# Covering a strand and two helices on PqqD with a nanobody

The target here is PqqD, a small protein from bacterial synthesis of the redox cofactor PQQ. The site sets a mixed chemical problem. Greasy side chains such as I23, L39, F43, L45, I87 and L91 need covering, but acids (E26, E47, D40 and D83) sit among them, and the strand through F43, T44 and L45 has polar backbone groups that want hydrogen-bonding partners. A binder must bury grease without stranding polar groups or setting like charges against each other.

Target sequence: MEELNTRLAQCYKKDDQLVSREIAGELILVPIRAHANELDSIFTLNETGAWIWEQLDGEKSLAEICSGLVSEFEVNTETAEQDLLEIIQNLEAIQAVVKV

The binder is a nanobody, a single antibody domain that usually grips with three loops, CDR1, CDR2 and CDR3. Its residues are numbered simply along the chain, not by an antibody scheme.

Starting nanobody: QVQLVESGGGLVQTGGSLRLSCAASGRTDGLFAVGWFRQAPGKEREFVSSILLRSDVTFYANSVKGRFTISRDNAKNTVYLQMNSLKAEDTAVYYCAATRRPLSSVFKPEEYDYWGQGTQVTVSS

Structure prediction before any mutation:
């Protein structure tokens, strides 16, 4: 398993093969070549996940995003780190983000 | 802890209608989505419909599109499934489920952490 400090120093950017739609602070992510009736291609992000998604610009490190998460949602650092790394792992697994 | 209780199941003739309710209680703050799943004898649990609780975005399995409508009453912490034009193949135990996960595939039962006990729907001709 990669060390926490090494993971948090990494930067990620959104893959350009997905479209996103924001509704009331939540996001729907769909691969460009999929259509809505392919349910296994549709992913949803709650308000926290959507906020994290918007931070993935290829320039902010995960550590910087984590600091923002702590202040924006008033959660403790350990919770923010766990949630962030879990979301990043899941986004990588569906090829929604790439490491820079 | 969240508790989910389904109600509204029963016996109905082909072409009839039923409305299922899923009442949530306990620590319901932060729930992201509620889904309906069903399981017929000898079959795996399958996705029916889901709703995102903040945006009211809805999803439907192809087998129920146009016949079932998911909705909710924010004031009552209750999600509904209106089932119209019922068919024999809709016979199943219907389960309500909820998730808090920030990234979710809302059609997969393994993404849901909280489950009701189920309500039987039987469609007869």
């Amino acid at each position: 398993m990669e060390e926490l400090n090494t993971r948090l120093a990494q930067c990620y950017k959104k893959d350009d093969q997905l479209v996103s739609r924001e509704i009331a602070g939540e996001l729907i992510l769909v691969p460009i070549r999929a259509h809505a009736n392919e349910l296994d291609s549709i992913f949803t992000l709650n308000e926290t996940g959507a906020w994290i998604w918007e931070q993935l610009d290829g320039e902010k490190s995960l550590a910087e995003i984590c600091s923002g998460l702590v202040s924006e949602f008033e959660v403790n650092t350990e919770t923010a780190e766990q949630d962030l790394l879990e979301i990043i792992q899941n986004l990588e697994a569906i090829q929604a983000v790439v490491k820079v | 802890q969240v508790q989910l209780v389904e109600s509204g199941g029963g016996l109905v003739q082909t072409g009839g209608s039923l409305r299922l309710s899923c009442a949530a209680s306990g620590r319901t703050d932060g729930l992201f989505a509620v889904g309906w799943f069903r399981q017929a004898p000898g079959k795996e649990r399958e996705f029916v419909s889901s709703i995102l609780l903040r945006s009211d975005v809805t999803f439907y399995a192809n087998s129920v599109k146009g016949r079932f409508t998911i909705s909710r009453d924010n004031a009552k912490n209750t999600v509904y499934l209106q089932m119209n034009s019922l068919k024999a193949e809709d016979t199943a135990v219907y389960y309500c489920a909820a998730t808090r996960r920030p990234l979710s595939s809302v059609f997969k039962p393994e993404e849901y952490d909280y489950w009701g006990q189920g309500t039987q729907v039987t469609v007869s001709s």

Every structure here is a model, and every effect on binding is a computed interface score, not a measurement. Whether any of these nanobodies really binds is unknown. Each mutant is built on the running best, which at first is the starting nanobody.

## Around N46, E26 and T44

What happens if two neighbors in CDR3 change together, R101G/P102R? The mutant is far inferior by the score, and the running best stays. In the running best, R101 makes only slight contact with the target's N46, while P102 shares a backbone-to-backbone hydrogen bond with N46 and rests on I87. The mutant has no reliable modelled pose, so its new contacts are unknown. A long, charged arginine may suit greasy I87 poorly, but the two changes cannot be separated.

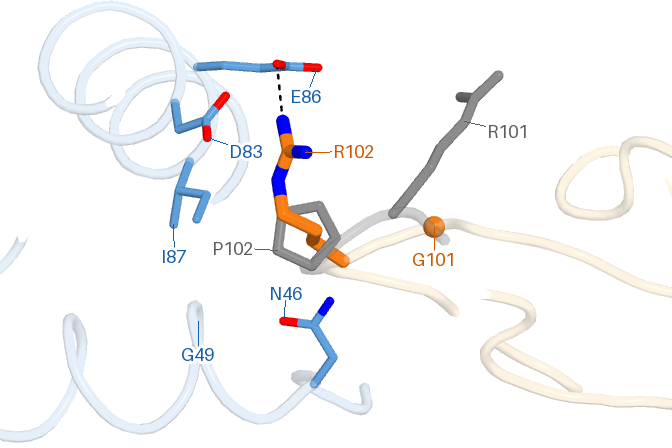
P102R and R101G near the target's N46, G49, D83, E86 and I87, with the old side chains gray, the new ones orange and the target blue. Dashes in these pictures mark polar contacts in a single prediction; a bond that most other predictions lack is treated as absent in the text.

Can CDR2 take an acid while CDR3 takes a base, as in S55D/S105R? This pair is predicted to be very harmful, and it is dropped. S55 in CDR2 packs against the target's I23 and hydrogen-bonds to E26; S105 in CDR3 lies against F43. No trustworthy pose shows what replaces those contacts. One likely problem is charge, since an aspartate at 55 would put a second negative group beside E26.

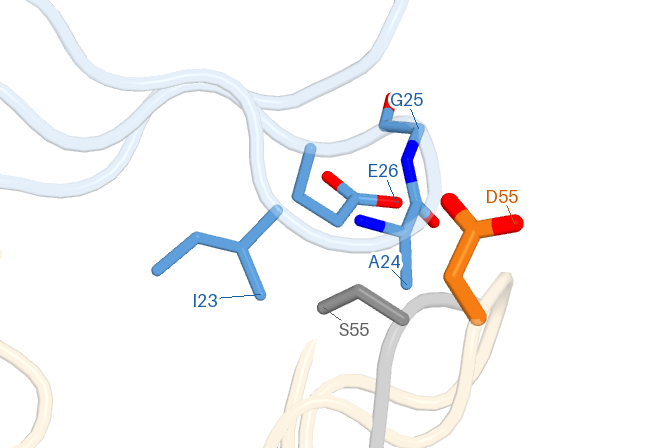
S55D beside the target's I23, A24, G25 and E26.

How does the interface respond to F32L/S104K, one change in CDR1 and one in CDR3? Binding is predicted to weaken greatly, so the running best is kept. F32 spreads over the target's E26, T44, L45 and N46, and S104 pairs with T44 through backbone hydrogen bonds. The mutant's own contacts cannot be read with confidence. Leucine is smaller than phenylalanine and has no ring, so it may cover those four residues less well, though lysine at 104 could equally be to blame.

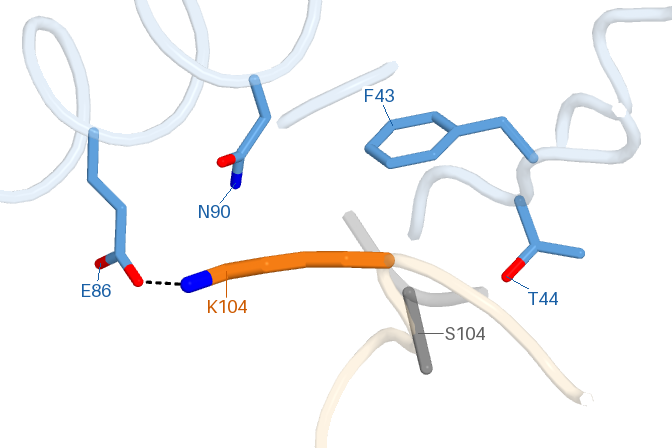
S104K near the target's F43, T44, E86 and N90.

## The L39 edge of CDR3

Does the far end of CDR3 need an aromatic ring? The mutant R101N/F107I replaces F107 with a branched aliphatic residue and also shortens R101. It comes out far behind in the prediction and is not carried forward. F107 packs on the target's L39, whereas R101 only grazes N46. With no dependable pose for the mutant, the cause stays open; losing the broad, flat ring over L39 is a reasonable suspect.

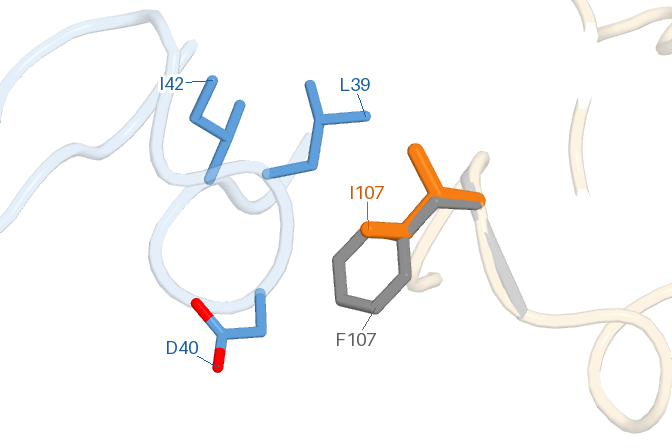
F107I laid onto the earlier design's pose, near the target's L39, D40 and I42.

What about a more flexible replacement at the same place, in S104G/F107M? Again the mutant is far inferior by the score, and the running best stands. S104 holds the target's T44 through its backbone, and F107 covers L39. The model does not settle on a pose, so the fate of either contact is unknown. Methionine is greasy but not aromatic, which fits the suspicion about the ring, yet glycine at 104 could also have loosened the loop.

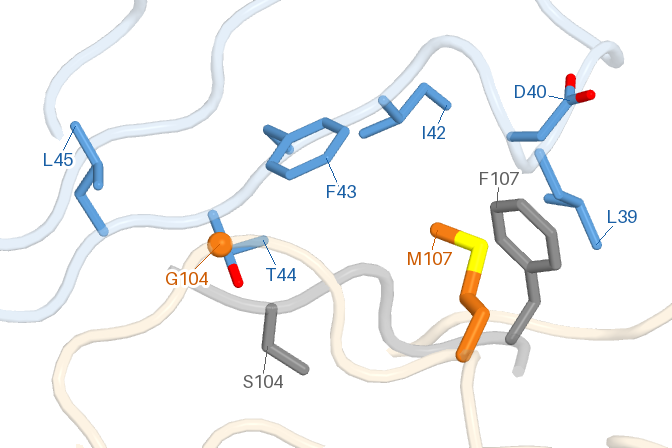
F107M and S104G near the target's L39, D40, I42, F43, T44 and L45.

## CDR2 against I23, E26 and T44

Can a proline go into CDR2 while one leaves CDR3, as in V57P/P102Y? This exchange is predicted to be strongly harmful, and it is discarded. V57 packs on the target's I23; P102 bonds to the backbone of N46 and touches I87. Neither new residue can be placed with confidence. Proline is rigid and may distort CDR2 around position 57, but the tyrosine changes at the same time and is not cleared.

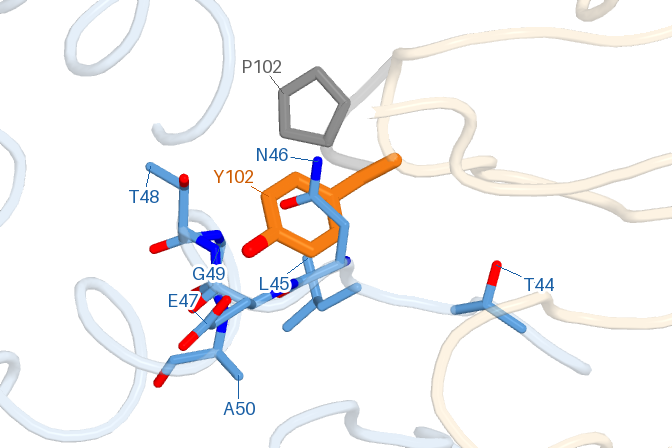
P102Y laid onto the earlier design's pose, near the target's T44, L45, N46, E47, T48, G49 and A50.

Would a polar side chain of similar size serve in the middle of CDR2? L52Q tests this alone, and it is predicted to weaken binding by a large margin, so leucine stays. L52 packs on the target's T44, and nothing reliable can be said about where Q52 goes. Here the loss does belong to one change. The likely reason is polarity: burying glutamine's amide costs more than burying leucine unless it finds a partner.

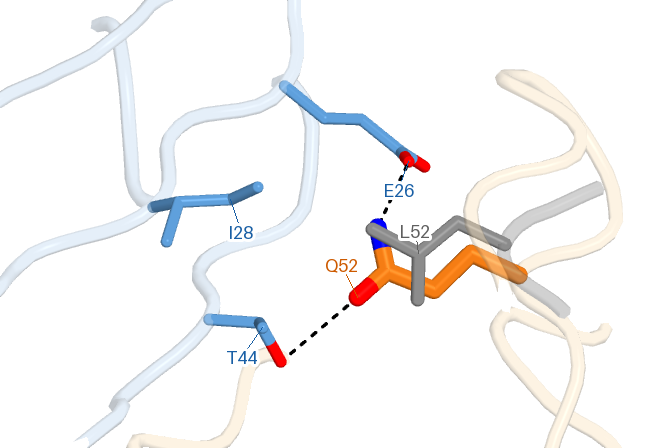
L52Q near the target's E26, I28 and T44.

Is there room for a large ring in CDR2, with a lysine added in CDR3? The mutant S55W/V106K falls far behind in the prediction, and the running best is unchanged. S55 packs on the target's I23 and hydrogen-bonds to E26, while V106 only brushes T44. The mutant's pose is too uncertain to read. Tryptophan is far bulkier than serine and may simply not fit between I23 and E26, though the lysine's share is unknown.

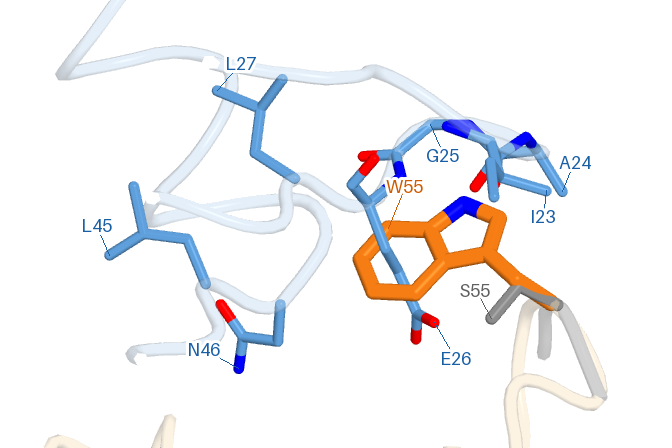
S55W laid onto the earlier design's pose, near the target's I23, A24, G25, E26, L27, L45 and N46.

## F43 and the acids E26 and E47

What does a longer, acidic residue do beside F43? The mutant S105E/E111D makes that change and shortens an acid elsewhere in CDR3. It is superior by the score and becomes the running best. E105 still packs on the target's F43, as S105 did, and residue 111 has no steady target contact in either form. Nearby, F59 gains packing on I28, S104 a side-chain hydrogen bond to T44, and V106 a backbone bond with I42, while F47 loses L39 and R54 loses its packing on A24. Glutamate's longer chain may cover F43 better, but the contacts do not prove it, nor do they divide the credit.

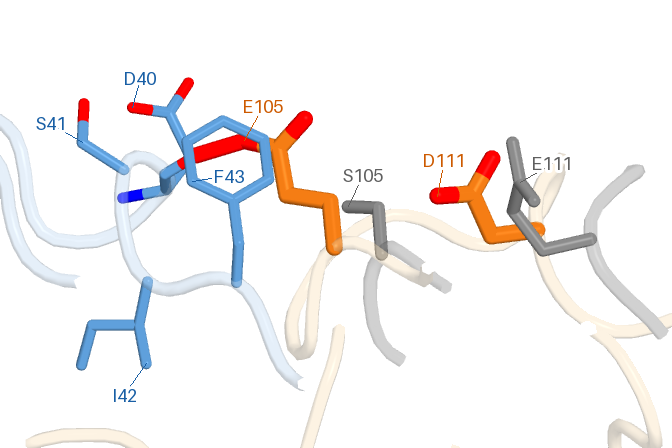
S105E and E111D near the target's D40, S41, I42 and F43.

How much rests on the arginine in CDR2? R54A removes nearly all of its side chain, and the prediction is sharply harmful; R54 remains. In the running best, R54 forms a salt bridge with the target's E47, hydrogen-bonds to the backbone of A24 and packs on E26. A54 keeps only the packing on E26. As a single change, this points to the arginine itself: a small, uncharged side chain cannot answer the acid at E47.

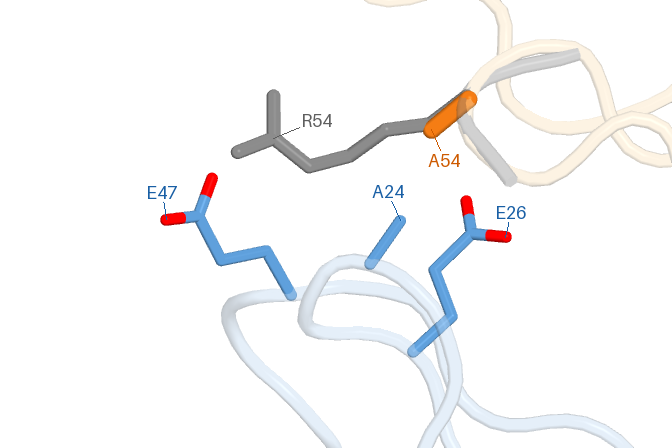
R54A near the target's A24, E26 and E47.

## The strand at T44

Can the position facing T44 take an arginine, while V57 grows into a phenylalanine? The mutant V57F/S104R is far inferior by the score and goes no further. V57 packs on the target's I23 and I28; S104 bonds to T44 through both its backbone and its side chain. No confident pose emerges to show the new contacts. A long, charged side chain may fit badly at 104, as lysine may have earlier, but the phenylalanine is an equal suspect.

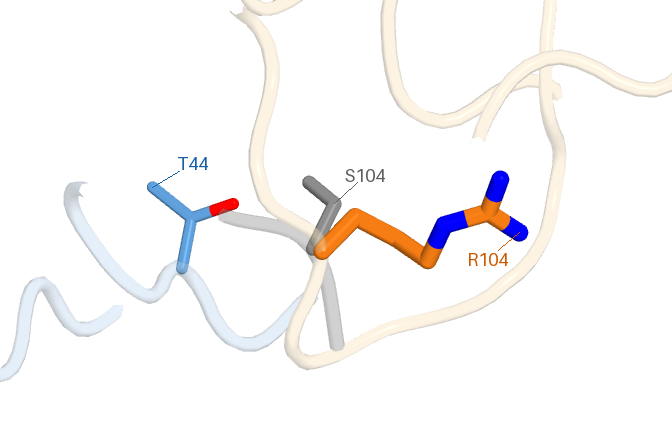
S104R near the target's T44.

What if two neighbors here both become greasy, in L103V/S104M? This time the prediction calls the pair harmless: it scores about the same as the running best, which is kept. V103 still packs on the target's L45, N90 and L91, as L103 did. M104 keeps the backbone-to-backbone bond with T44 but loses the other two hydrogen bonds, while S55 loses I23 and F107 loses L39. Valine's greasy character may be enough to hold its contacts, and any effects of the two changes could be offsetting each other.

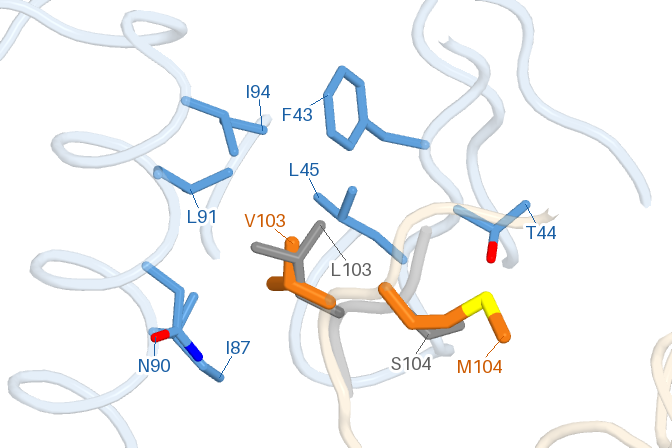
L103V and S104M near the target's F43, T44, L45, I87, N90, L91 and I94.

## The helix at I87 and the turn at E26

Could a leucine reach further than proline over the helices, with a neutral amide replacing the acid at 105? The mutant P102L/E105Q is predicted to strengthen binding, and it becomes the running best. L102 keeps the backbone bond with the target's N46 and extends its packing from I87 alone to N46, T48, G49, D83 and I87. Q105 still packs on F43 and adds a side-chain hydrogen bond to the backbone of D40. Leucine's longer, flexible greasy chain plausibly helps, but the glutamine may share the credit.

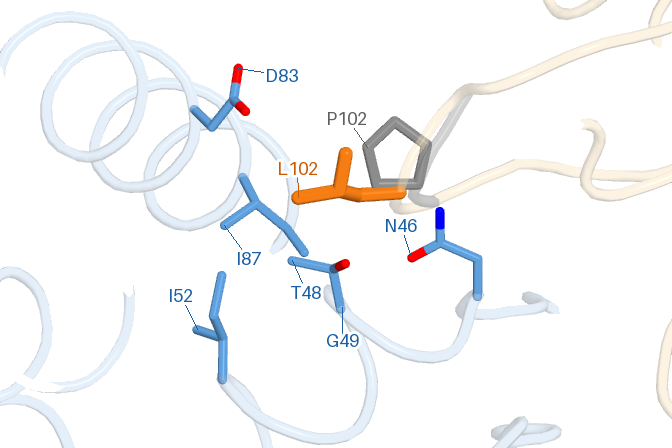
P102L near the target's N46, T48, G49, I52, D83 and I87.

Would CDR2 gain from more grease at position 55? S55L asks this alone, and the mutant comes out far behind in the prediction, so serine stays. L55 does pack on the target's I23, A24 and E26, but both hydrogen bonds that S55 makes to E26, one from its backbone and one from its side chain, disappear. The R54 salt bridge with E47 goes too, along with L52's packing on T44 and V57's on I23. The bulkier leucine seems to disturb its neighbors, and greasy contact does not make up for it.

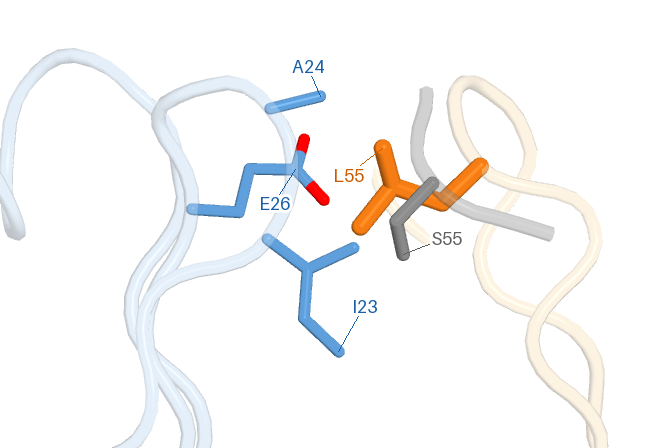
S55L near the target's I23, A24 and E26.

If alanine is too small for position 54, could a large aromatic residue do the job? R54Y is predicted to weaken binding severely, and the arginine is retained. R54 packs on the target's A24 and E26 and forms its salt bridge with E47; Y54 keeps only E26. Size alone does not rescue the position. Like alanine, tyrosine lacks the positive charge that pairs with E47, the simplest explanation for both results.

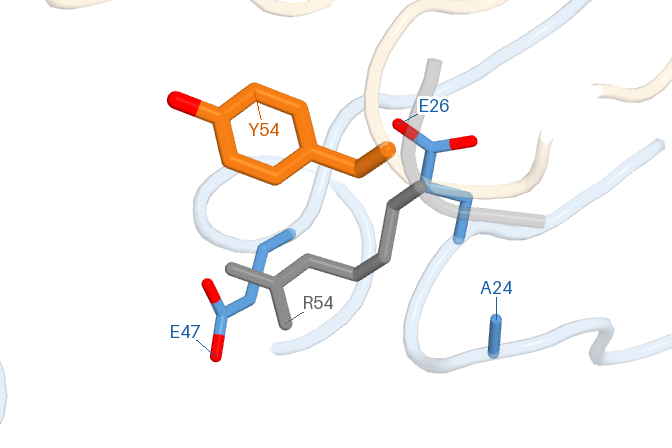
R54Y near the target's A24, E26 and E47.

## T44 once more, and the helix face

Does S104 need its hydroxyl? S104V removes it and changes nothing else, and the mutant is superior by the score, so valine is carried forward. The side-chain hydrogen bond to the target's T44 is lost, while both hydrogen bonds involving the binder's backbone remain. No new contact explains the gain. Perhaps a greasy side chain is cheaper to bury here than a polar one, once the backbone has made its bonds.

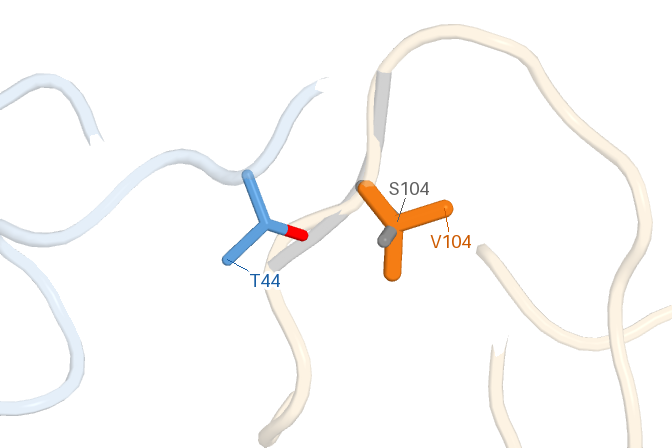
S104V near the target's T44.

How does the running best take two prolines, in L102P/Q105P? Badly: the mutant is predicted to be far weaker and is rejected. P102 keeps the backbone bond with the target's N46 but packs only on I87, losing N46, T48, G49 and D83. P105 still packs on F43 without the hydrogen bond to D40. R54 also loses A24, and L103 loses I87. Proline's compact ring covers less than leucine, though both changes may contribute.

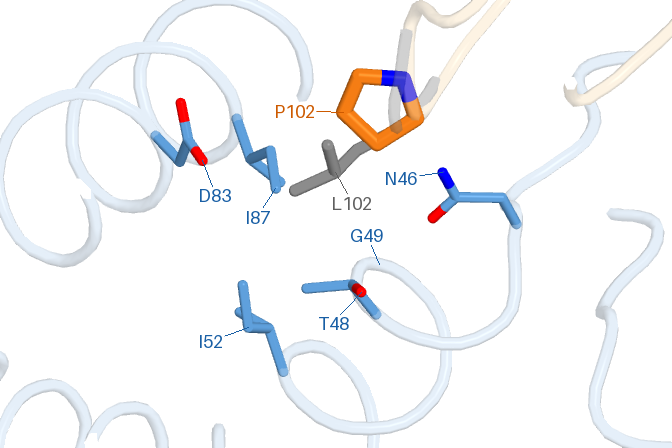
L102P, from the mutant that also carries Q105P, near the target's N46, T48, G49, I52, D83 and I87.

And if position 105 becomes a small serine instead, in L102P/Q105S? The mutant is inferior by the score, plainly but less drastically than the double proline, and the running best holds. P102 again keeps the N46 bond and shrinks its packing to I87. S105 touches the target's F43 but loses the bond to D40, and L103 trades I87 for I94. Since the two mutants differ only at 105, serine appears easier to tolerate there than proline.

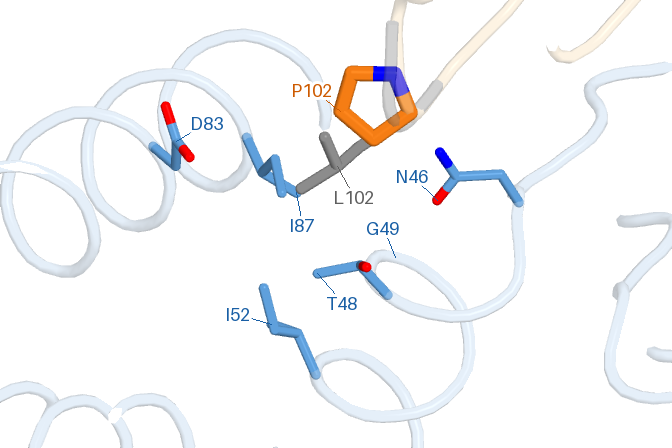
L102P, from the mutant that also carries Q105S, near the target's N46, T48, G49, I52, D83 and I87.

The overall best is therefore the S104V mutant, which differs from the starting nanobody by P102L, S104V, S105Q and E111D. It is predicted to be far superior to the start, with a confidently modelled interface.

Final nanobody: QVQLVESGGGLVQTGGSLRLSCAASGRTDGLFAVGWFRQAPGKEREFVSSILLRSDVTFYANSVKGRFTISRDNAKNTVYLQMNSLKAEDTAVYYCAATRRLLVQVFKPEDYDYWGQGTQVTVSS

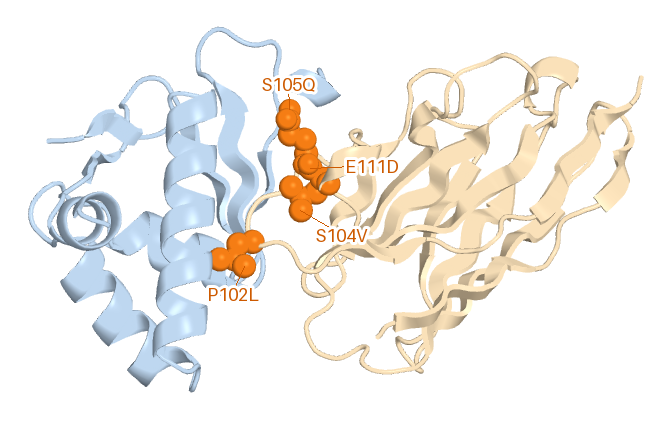
The whole final complex, with the target pale blue, the nanobody pale orange and the side chains that differ from the start shown as orange spheres.

## What this target wants from a binder

In CDR2, the predictions favor a long, positive side chain at 54 to meet E47; alanine and tyrosine each fail there alone. Position 55 favors a small residue able to hydrogen-bond to E26. Leucine fails there alone, and aspartate and tryptophan fail in pairs. Position 52 favors grease over a polar amide.

In CDR3, position 102 favors leucine, which spreads over the helix face around G49 and I87, although every test of it came with a change at 105. Position 104 favors valine, with its backbone still bonded to T44. Lysine, arginine and glycine all appear in failed pairs, so they are poor bets rather than proven faults. At 105, a side chain that covers F43 and reaches the backbone of D40 looks best, with glutamine the leading choice and proline the one to avoid.

The aromatic residues F32 and F107 are best left alone, since mutants that replace them do badly, though never as single changes. The same caution applies to V57. L103 seems more forgiving, as valine keeps its contacts in a mutant that breaks even. Overall, the predictions favor grease over the helices, a positive charge for E47 and an undisturbed backbone along T44, and they warn against bulk or added negative charge beside E26.